Designing an antibody Fv against a Collimonas helix-turn-helix protein

The target is a helix-turn-helix protein from the bacterium Collimonas, and the sequence shown may be only one domain of it. Proteins with this fold commonly bind DNA.

Target sequence: MNYSELIERALGGESVNKKAKEWGIPQPTLDRYVKGKTLPDFEAALTMANAAGIGIEQAVKMLAKEERLRKQNAKKIAAAEKIKTNFNALASYVRARFSYS

The binder is an antibody Fv, a heavy and a light variable domain. Its residues carry the prefixes H: and L:, numbered sequentially along each chain; residues without a prefix belong to the target.

Starting binder: VH: EVQLQESGPSLVKPSQTLSLTCSVTGDSVDNLGLSWIRKFPGNKLEYMGYIARSEVTYYHPSLKSRISITRDTSKNQHYLQLSSVTTEDTATYYCANFALGYWGEGTLVTVSA VL: DIVLTQSPATLSVTPGDSVSLSCRASQSVNKFLHWYQQKSHESPRLLIKYATELQSGIPSRFSGSGSGTDFTLSINSVETEDFGMYFCQQDYDTPYTFGGGTKLEIK

Predicted starting complex, target first:
């Protein structure tokens, strides 16, 4: 089971608005969990695990794996942007030195 | 009440791409994870994959090179594309929500020369 | 892949009989085992979720039991509308899989 599957099972086909009210979680916060922008805190994770019918140990293992994947993806994106930024800076330097007015 | 309806061609030639649409009424596709399932002749069911509300997808390993599941929120539709079809892809295709509690009517797709 | 084996393949009964359908998983699926009915020319209908939970709108003559690897769907006093195919399905781990089905037919 992965993070998206946890979210889908916990929501049970209901809207974010309805579940946010039911669980006492601010709607913008739950929406960020559903869209994969932030990971649930421990209390939200327990609520979702119970709603999805999975145990606490499985939920913690799954969230830890998701956190690791997100950190790995963040490192890849940062490295790619640094490479792109360095290339753009070089291209701008070359253009400025060889441009006519 | 949420309702799902598959549509697309009933006949596809080998090597072509099978394209199916799942139209959703009674809720927004933003509020539903959706699954695609097919039933082969002989009553064998295969779970093909899903698209979550986050747009994260899962595809059955045997289909991963040929399958694409996408959605369009403005049309309230989900789509299945299966490329390079063979006669072994002849089946009734269903869309369903993620939990498989709501199913479309299904559409028979025959792959034949 | 988790293989679900349903038995018997065909079950011939008279309306009013009580029956049990078996689903066995090749490894534990905990309670993540669900039962579906599919009648001729219809889509599958969810009967039982999480091994034992009766889906809303499903008659109480249907019940489910089991956990882990051995699961049973029971129909108490089969009615004429109950004939058709029955499938078990697991969503414990990907790829999600279905059993081969049991055909419930009139004797």
């Amino acid at each position: 089971m992965n993070y998206s599957e946890l979210i889908e099972r916990a929501l049970g086909g209901e809207s974010v608005n309805k579940k946010a009210k039911e669980w006492g979680i601010p709607q913008p916060t739950l929406d960020r969990y559903v869209k994969g922008k932030t990971l649930p805190d421990f209390e939200a994770a327990l609520t979702m695990a119970n709603a999805a019918g999975i145990g606490i140990e499985q939920a913690v293992k799954m969230l830890a794996k998701e956190e690791r994947l997100r950190k790995q993806n963040a490192k890849k994106i940062a490295a790619a942007e640094k490479i792109k930024t360095n290339f753009n800076a070089l291209a701008s330097y070359v253009r400025a030195r060889f441009s006519y007015s | 009440e949420v309702q799902l309806q598959e549509s697309g061609p009933s006949l596809v030639k080998p090597s072509q791409t099978l394209s199916l649409t799942c139209s959703v009424t009674g809720d927004s596709v933003d509020n539903l994870g959706l699954s695609w399932i097919r039933k082969f002749p002989g009553n064998k069911l295969e779970y093909m994959g899903y698209i979550a509300r986050s747009e994260v997808t899962y595809y059955h390993p045997s289909l991963k090179s040929r399958i694409s599941i996408t959605r369009d929120t403005s049309k309230n539709q989900h789509y299945l594309q299966l490329s390079s079809v063979t006669t072994e892809d002849t089946a009734t295709y269903y869309c369903a929500n993620f939990a498989l509690g709501y199913w479309g009517e299904g559409t028979l797709v025959t792959v034949s020369a | 892949d988790i293989v679900l084996t349903q038995s018997p393949a065909t079950l011939s009964v008279t309306p009013g009989d009580s029956v049990s359908l078996s689903c066995r998983a090749s490894q534990s699926v905990n309670k993540f085992l669900h039962w579906y009915q599919q009648k001729s020319h219809e889509s599958p209908r969810l009967l039982i979720k999480y091994a034992t939970e009766l889906q809303s709108g499903i008659p109480s003559r249907f019940s489910g039991s089991g956990s882990g690897t051995d699961f049973t769907l029971s129909i108490n006093s089969v009615e004429t509308e109950d004939f058709g195919m029955y499938f078990c399905q697991q969503d414990y781990d990907t790829p999600y899989t279905f059993g081969g089905g049991t055909k419930l037919e009139i004797k």

Where does this binder sit? Mostly on an early helix of the target, around Glu5, Glu8 and Arg9, with loops nearby. The site is rich in charge. H:Arg53 forms a salt bridge with target Glu8, and L:Asp91 forms one with target Arg9. H:Tyr50 hydrogen-bonds to target Asn2 and Glu5, L:Tyr96 to target Glu5 and Arg9. H:Phe98 lies against Glu5 and Glu8, while L:Phe32 covers Met1, Gly53 and Ile54. All of this, structures and binding outcomes alike, is computed; nothing here has been measured. Each mutant is compared with the reference, meaning the best design so far.

Is the H:p.Leu100Lys mutant worth pursuing for binding?
Result: No, it is predicted to bind far worse, and the starting design stays the reference. H:Leu100 is in the third heavy loop and has no steady contact with the target. With lysine there, the model gives no placement it trusts. The contacts don't explain the loss; perhaps a charge unsettles a loop that holds a nonpolar side chain here.

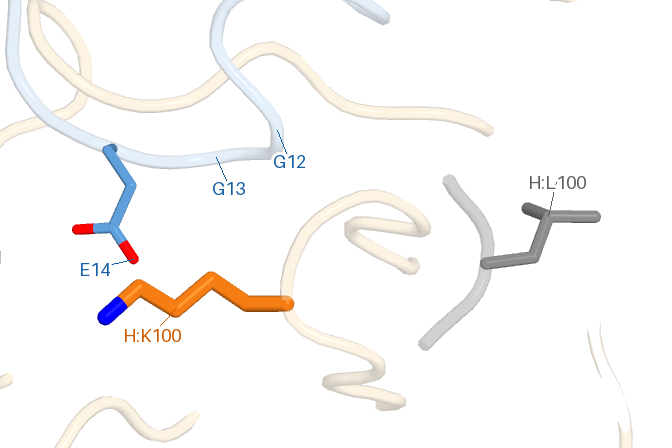
H:p.Leu100Lys laid onto the earlier design's pose, with the old side chain gray, the new one orange, and target Gly12, Gly13 and Glu14 blue. Here and below, any dashes link polar atoms that lie close in one sampled model; the text goes by what most predictions agree on, which may be fewer bonds.

I hope you don't mind my asking, but does H:p.Gly101Asn reduce how well the binder holds onto the target?
Result: No, the predicted hold becomes firmer, and this mutant is the new reference. H:Gly101, next along the same loop, has no steady contact; H:Asn101 lightly meets target Gly12 and Gly13. Meanwhile L:Phe32 gives up Met1 and Ile54, and L:Asp91 no longer lies against Arg9. The gain may come from a small polar side chain suiting the glycine loop, though the contacts alone don't settle it.

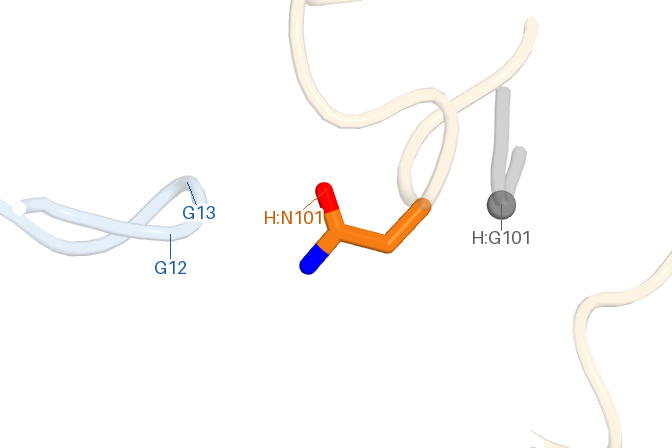
H:p.Gly101Asn beside target Gly12 and Gly13.

Could I trouble you to assess whether H:p.Ala99Ser turns this binder into a better or a worse binder?
Result: Neither; it is predicted to stay comparable, so the reference is unchanged. H:Ala99 lightly touches target Gly12 and Gly13, and H:Ser99 adds a light touch on Glu8. Elsewhere, L:Asp91 and L:Tyr96 pick up polar contacts with Arg9, while H:Asp30 loses its salt bridge with Lys35. The substitution is small, and these shifts may roughly cancel.

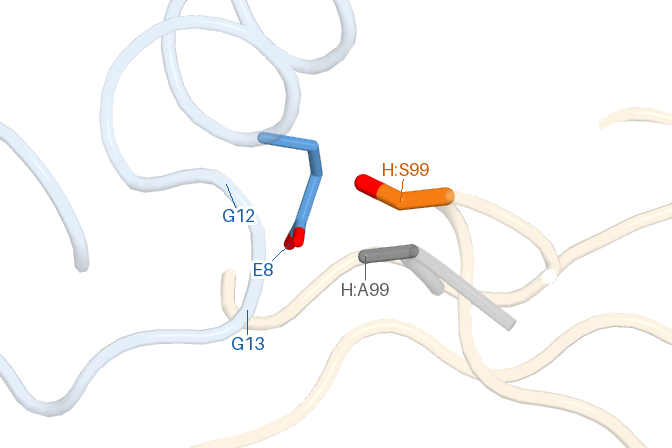
H:p.Ala99Ser near target Glu8, Gly12 and Gly13.

Is the H:p.Gly33Asn mutant worth pursuing for binding?
Result: No, it is predicted to bind worse, and the reference stands. H:Gly33, in the first heavy loop, just grazes target Glu8. H:Asn33 presses fully against it, yet H:Arg53 loses its packing on Leu11 and its hydrogen bond to the backbone of Glu14. A likely reason is size: the added side chain may crowd its neighbours.

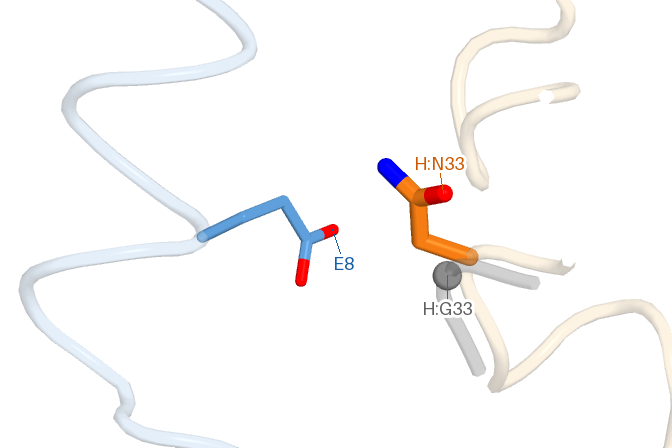
H:p.Gly33Asn against target Glu8.

I hope you don't mind my asking, but does H:p.Asn31Tyr + H:p.Phe98Tyr reduce how well the binder holds onto the target?
Result: No, the predicted hold becomes firmer, and the double mutant is the new reference. H:Asn31 grazes target Lys35, whereas H:Tyr31 hydrogen-bonds to target Asp31. H:Phe98 lies on Glu5 and Glu8; H:Tyr98 keeps both, spreads onto Arg9 and hydrogen-bonds to it. The salt bridge between H:Asp30 and Lys35 is lost. Tyrosine's ring plus hydroxyl plausibly suits this charged surface, but the two substitutions arrive together, so neither can claim the gain.

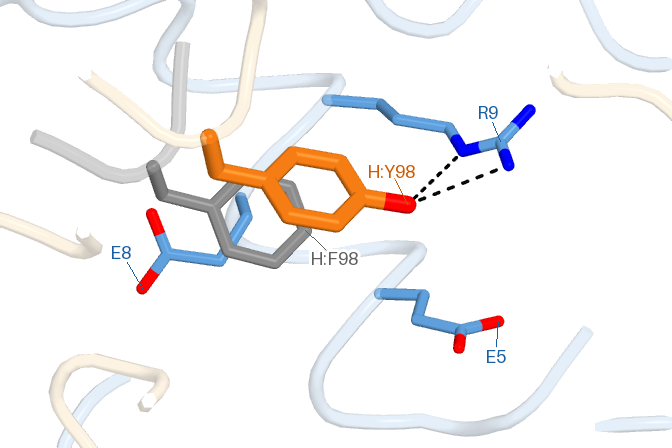
H:p.Phe98Tyr, from the double mutant, with target Glu5, Glu8 and Arg9.

Could I trouble you to assess whether H:p.Gly33Arg turns this binder into a better or a worse binder?
Result: A far worse binder, by prediction, and the reference stays. Glycine's light touch on target Glu8 gives way to a model without a trustworthy placement. Arginine's charge is opposite to that of Glu8, so charge is an unlikely culprit. Bulk is the likelier one, in keeping with the smaller asparagine also doing worse here.

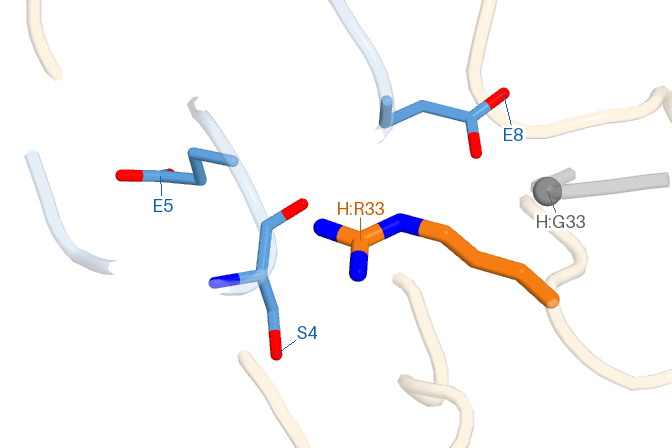
H:p.Gly33Arg near target Ser4, Glu5 and Glu8.

Is the L:p.Tyr96Gln mutant worth pursuing for binding?
Result: No, it is predicted to bind far worse, and the reference holds. L:Tyr96, in the third light loop, hydrogen-bonds to target Glu5 and Arg9. L:Gln96 has no steady contact with the target, and H:Tyr98 also slips off Arg9. Glutamine is polar but smaller and has no aromatic ring, so polarity alone seems not to be enough.

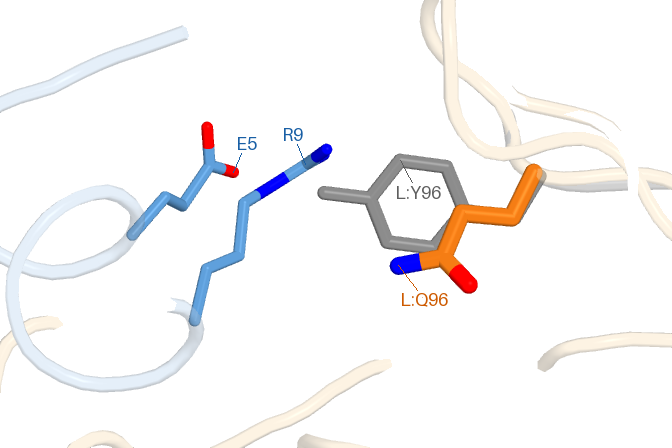
L:p.Tyr96Gln facing target Glu5 and Arg9.

I hope you don't mind my asking, but does H:p.Ala52Leu reduce how well the binder holds onto the target?
Result: No, the predicted hold becomes firmer, and this mutant is the new reference. H:Ala52, in the second heavy loop, rests on target Glu8 alone. H:Leu52 covers Ser4, Glu5 and Glu8, and H:Tyr98 gains a hydrogen bond to Glu5. H:Arg53 gives up Leu11 and the backbone of Glu14. The larger nonpolar side chain probably helps by covering more of the helix.

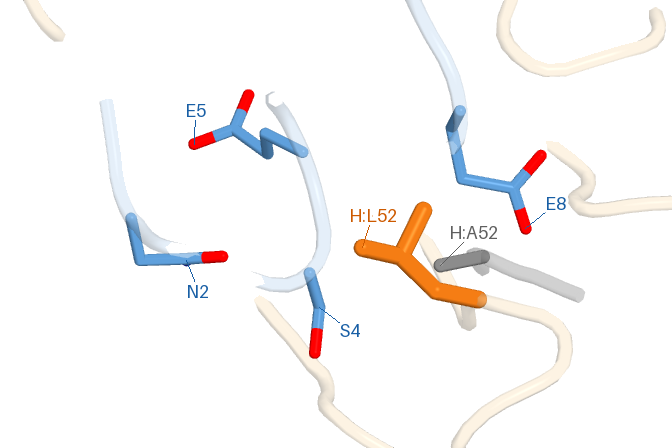
H:p.Ala52Leu over target Asn2, Ser4, Glu5 and Glu8.

Could I trouble you to assess whether H:p.Ser54Tyr + H:p.Ala99Ser turns this binder into a better or a worse binder?
Result: A far worse binder, by prediction, and the reference is kept. H:Ser54 hydrogen-bonds to target Ser4; H:Tyr54 instead lies on Val34 and Lys35. H:Ala99's light touch on the glycine loop disappears with serine, and the H:Arg53 backbone loses its hydrogen bond to Glu8. Because H:p.Ala99Ser alone made little difference in an earlier reference, the bulky tyrosine is the likelier burden, though the pair does not prove it.

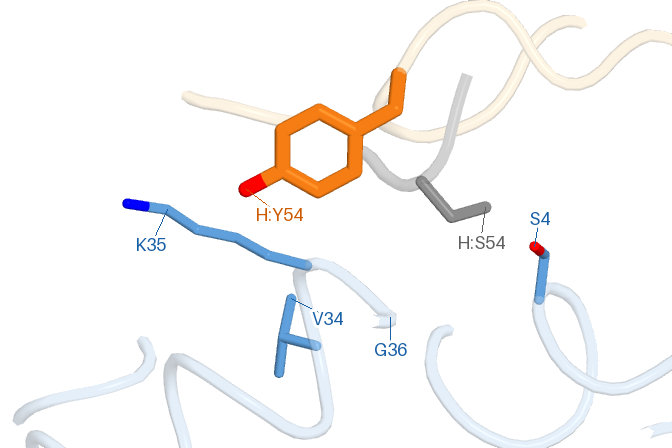
H:p.Ser54Tyr, from the double mutant, near target Ser4, Val34, Lys35 and Gly36.

Is the H:p.Tyr98Asp mutant worth pursuing for binding?
Result: No, it is predicted to bind far worse, and the reference stays. H:Tyr98 hydrogen-bonds to target Glu5 and Arg9 and packs against both and Glu8. With aspartate the model finds no placement it can trust. Aspartate lacks the ring and brings negative charge close to two glutamates, a plausible source of repulsion.

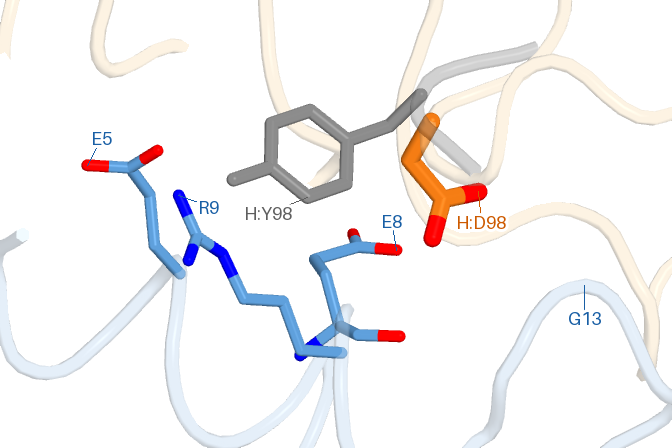
H:p.Tyr98Asp laid onto the earlier design's pose, with target Glu5, Glu8, Arg9 and Gly13.

I hope you don't mind my asking, but does L:p.Tyr96Arg reduce how well the binder holds onto the target?
Result: Yes, the predicted hold is greatly reduced, and the reference is unchanged. The hydrogen bonds from L:Tyr96 to target Glu5 and Arg9 vanish, and L:Arg96 makes no steady contact in their place. Like glutamine, arginine has no aromatic ring, which fits both failures in the model; its positive charge near Arg9 may add to the trouble.

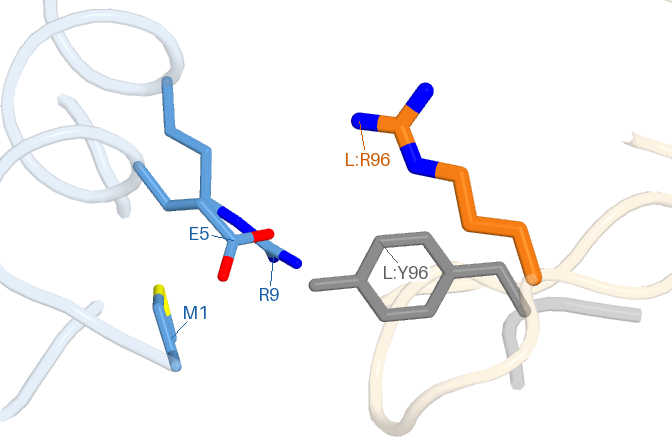
L:p.Tyr96Arg near target Met1, Glu5 and Arg9.

Could I trouble you to assess whether H:p.Leu52Gly turns this binder into a better or a worse binder?
Result: A far worse binder, by prediction, and the reference remains. H:Leu52 covers target Ser4, Glu5 and Glu8; H:Gly52 only grazes Glu8. Hydrogen bonds also go: H:Tyr50 to Asn2, H:Ser54 to Ser4, and H:Tyr98 to Glu5. H:Arg53 regains Leu11 and the backbone of Glu14, which does not make up the difference. The simplest inference is that lost nonpolar cover is costly here.

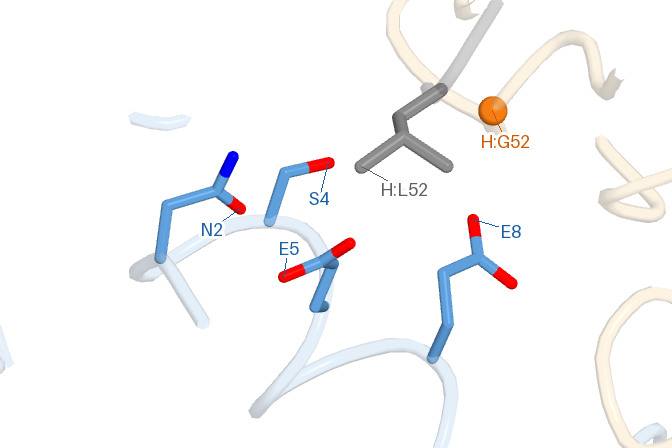
H:p.Leu52Gly over target Asn2, Ser4, Glu5 and Glu8.

Is the H:p.Tyr98Phe + L:p.Asn30Ser mutant worth pursuing for binding?
Result: No, it is predicted to bind worse, and the reference stands. H:Phe98 still lies on target Glu5 and Glu8, but the hydrogen bonds to Glu5 and Arg9 are gone, as is the packing on Arg9. On the light chain, neither L:Asn30 nor L:Ser30 has steady contact. The missing tyrosine hydroxyl is the likelier cause, though the paired design leaves some doubt.

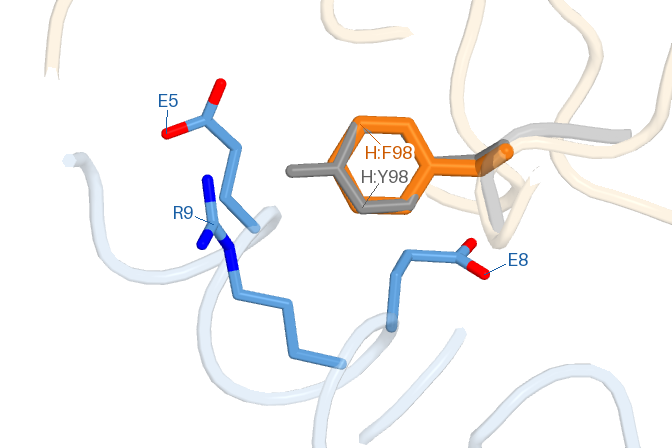
H:p.Tyr98Phe, from the double mutant, with target Glu5, Glu8 and Arg9.

I hope you don't mind my asking, but does H:p.Glu55Gly reduce how well the binder holds onto the target?
Result: No, the predicted hold is about the same, and the reference is kept. H:Glu55 is in the second heavy loop but has no steady contact with the target, and neither does H:Gly55. With no contact to lose, removing this side chain and its charge plausibly matters little.

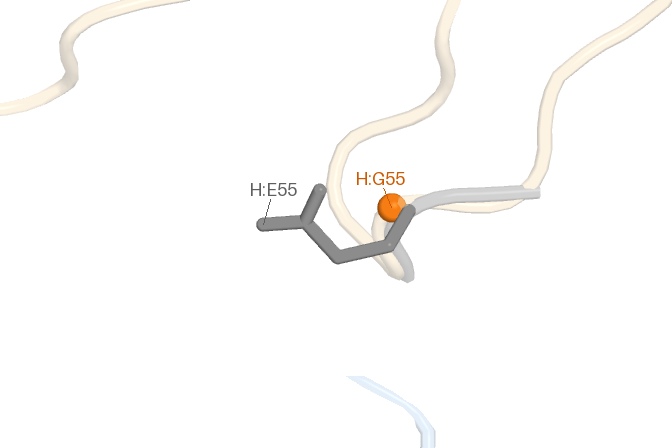
H:p.Glu55Gly, with no target residue close enough to be drawn.

Could I trouble you to assess whether H:p.Tyr102Phe + L:p.Tyr50Trp turns this binder into a better or a worse binder?
Result: Neither; it is predicted to stay comparable, and the reference does not move. H:Tyr102's light touch on target Gly13 is lost with phenylalanine. L:Tyr50 grazes Arg9, Ala51 and Ala52, while L:Trp50 packs against Ala52 and Gly53. H:Arg53 also regains Leu11 and the backbone of Glu14. The added contacts bring no predicted gain, and the contacts don't say why.

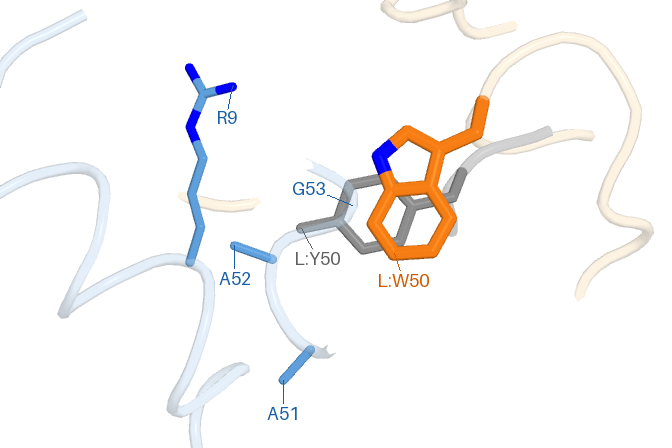
L:p.Tyr50Trp, from the double mutant, near target Arg9, Ala51, Ala52 and Gly53.

Is the L:p.Asp91Glu mutant worth pursuing for binding?
Result: Not for binding; it is predicted to be about unchanged, and the reference stays. L:Asp91 forms a salt bridge with target Arg9, packs on it and hydrogen-bonds to it through its backbone. L:Glu91 keeps the last two but not the salt bridge. Both side chains are acidic, so the charge near Arg9 is preserved, which may be why so little changes.

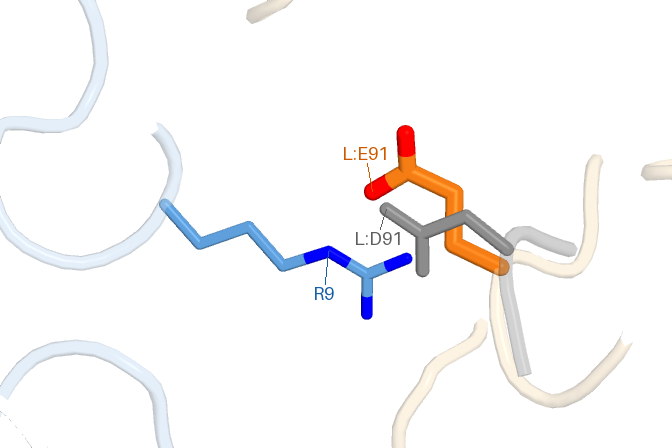
L:p.Asp91Glu beside target Arg9.

So which design comes out on top? The last reference, which carries H:p.Asn31Tyr, H:p.Ala52Leu, H:p.Phe98Tyr and H:p.Gly101Asn, and is predicted to bind far better than the start, through a confidently modelled interface.

Final binder: VH: EVQLQESGPSLVKPSQTLSLTCSVTGDSVDYLGLSWIRKFPGNKLEYMGYILRSEVTYYHPSLKSRISITRDTSKNQHYLQLSSVTTEDTATYYCANYALNYWGEGTLVTVSA VL: DIVLTQSPATLSVTPGDSVSLSCRASQSVNKFLHWYQQKSHESPRLLIKYATELQSGIPSRFSGSGSGTDFTLSINSVETEDFGMYFCQQDYDTPYTFGGGTKLEIK

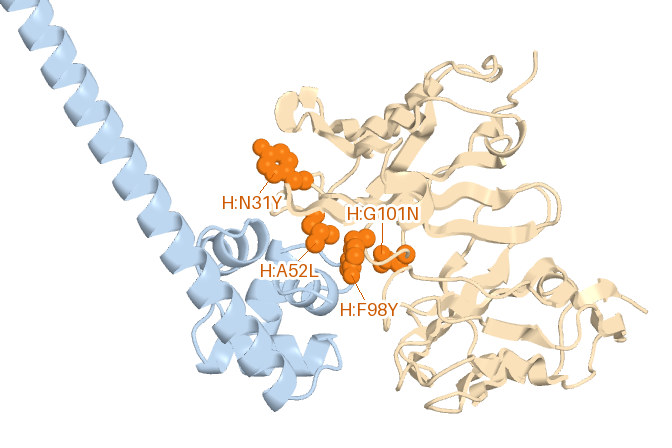
The whole final complex, target pale blue and binder pale orange, with the side chains that differ from the start as orange spheres.

What, then, does this target want from a binder? The predictions favor a cluster of side chains around Glu5, Glu8 and Arg9. At H:98 they favor tyrosine, whose ring and hydroxyl both seem useful: aspartate does far worse, and phenylalanine does worse, though in a pair. At L:96 they favor tyrosine again, since neither glutamine nor arginine keeps its contacts. At H:52 they favor a sizeable nonpolar side chain: leucine beats alanine, and glycine falls far behind leucine. At L:91 an acidic residue suits Arg9, and aspartate and glutamate do about equally well. H:Arg53, paired with Glu8, and H:Tyr50, bonded to Asn2 and Glu5, look important in the model but are never varied, so their worth is untested.

What do the predictions advise against? Any side chain at H:33, where asparagine hurts and arginine hurts more; lysine at H:100; and probably a bulky residue at H:54, where serine reaches Ser4. Asparagine at H:101 is favored over glycine. Tyrosine at H:31 is carried in the best design, but its own share of the gain is unknown. Changes at H:55 and H:99 matter little by themselves, so they offer some freedom for other aims.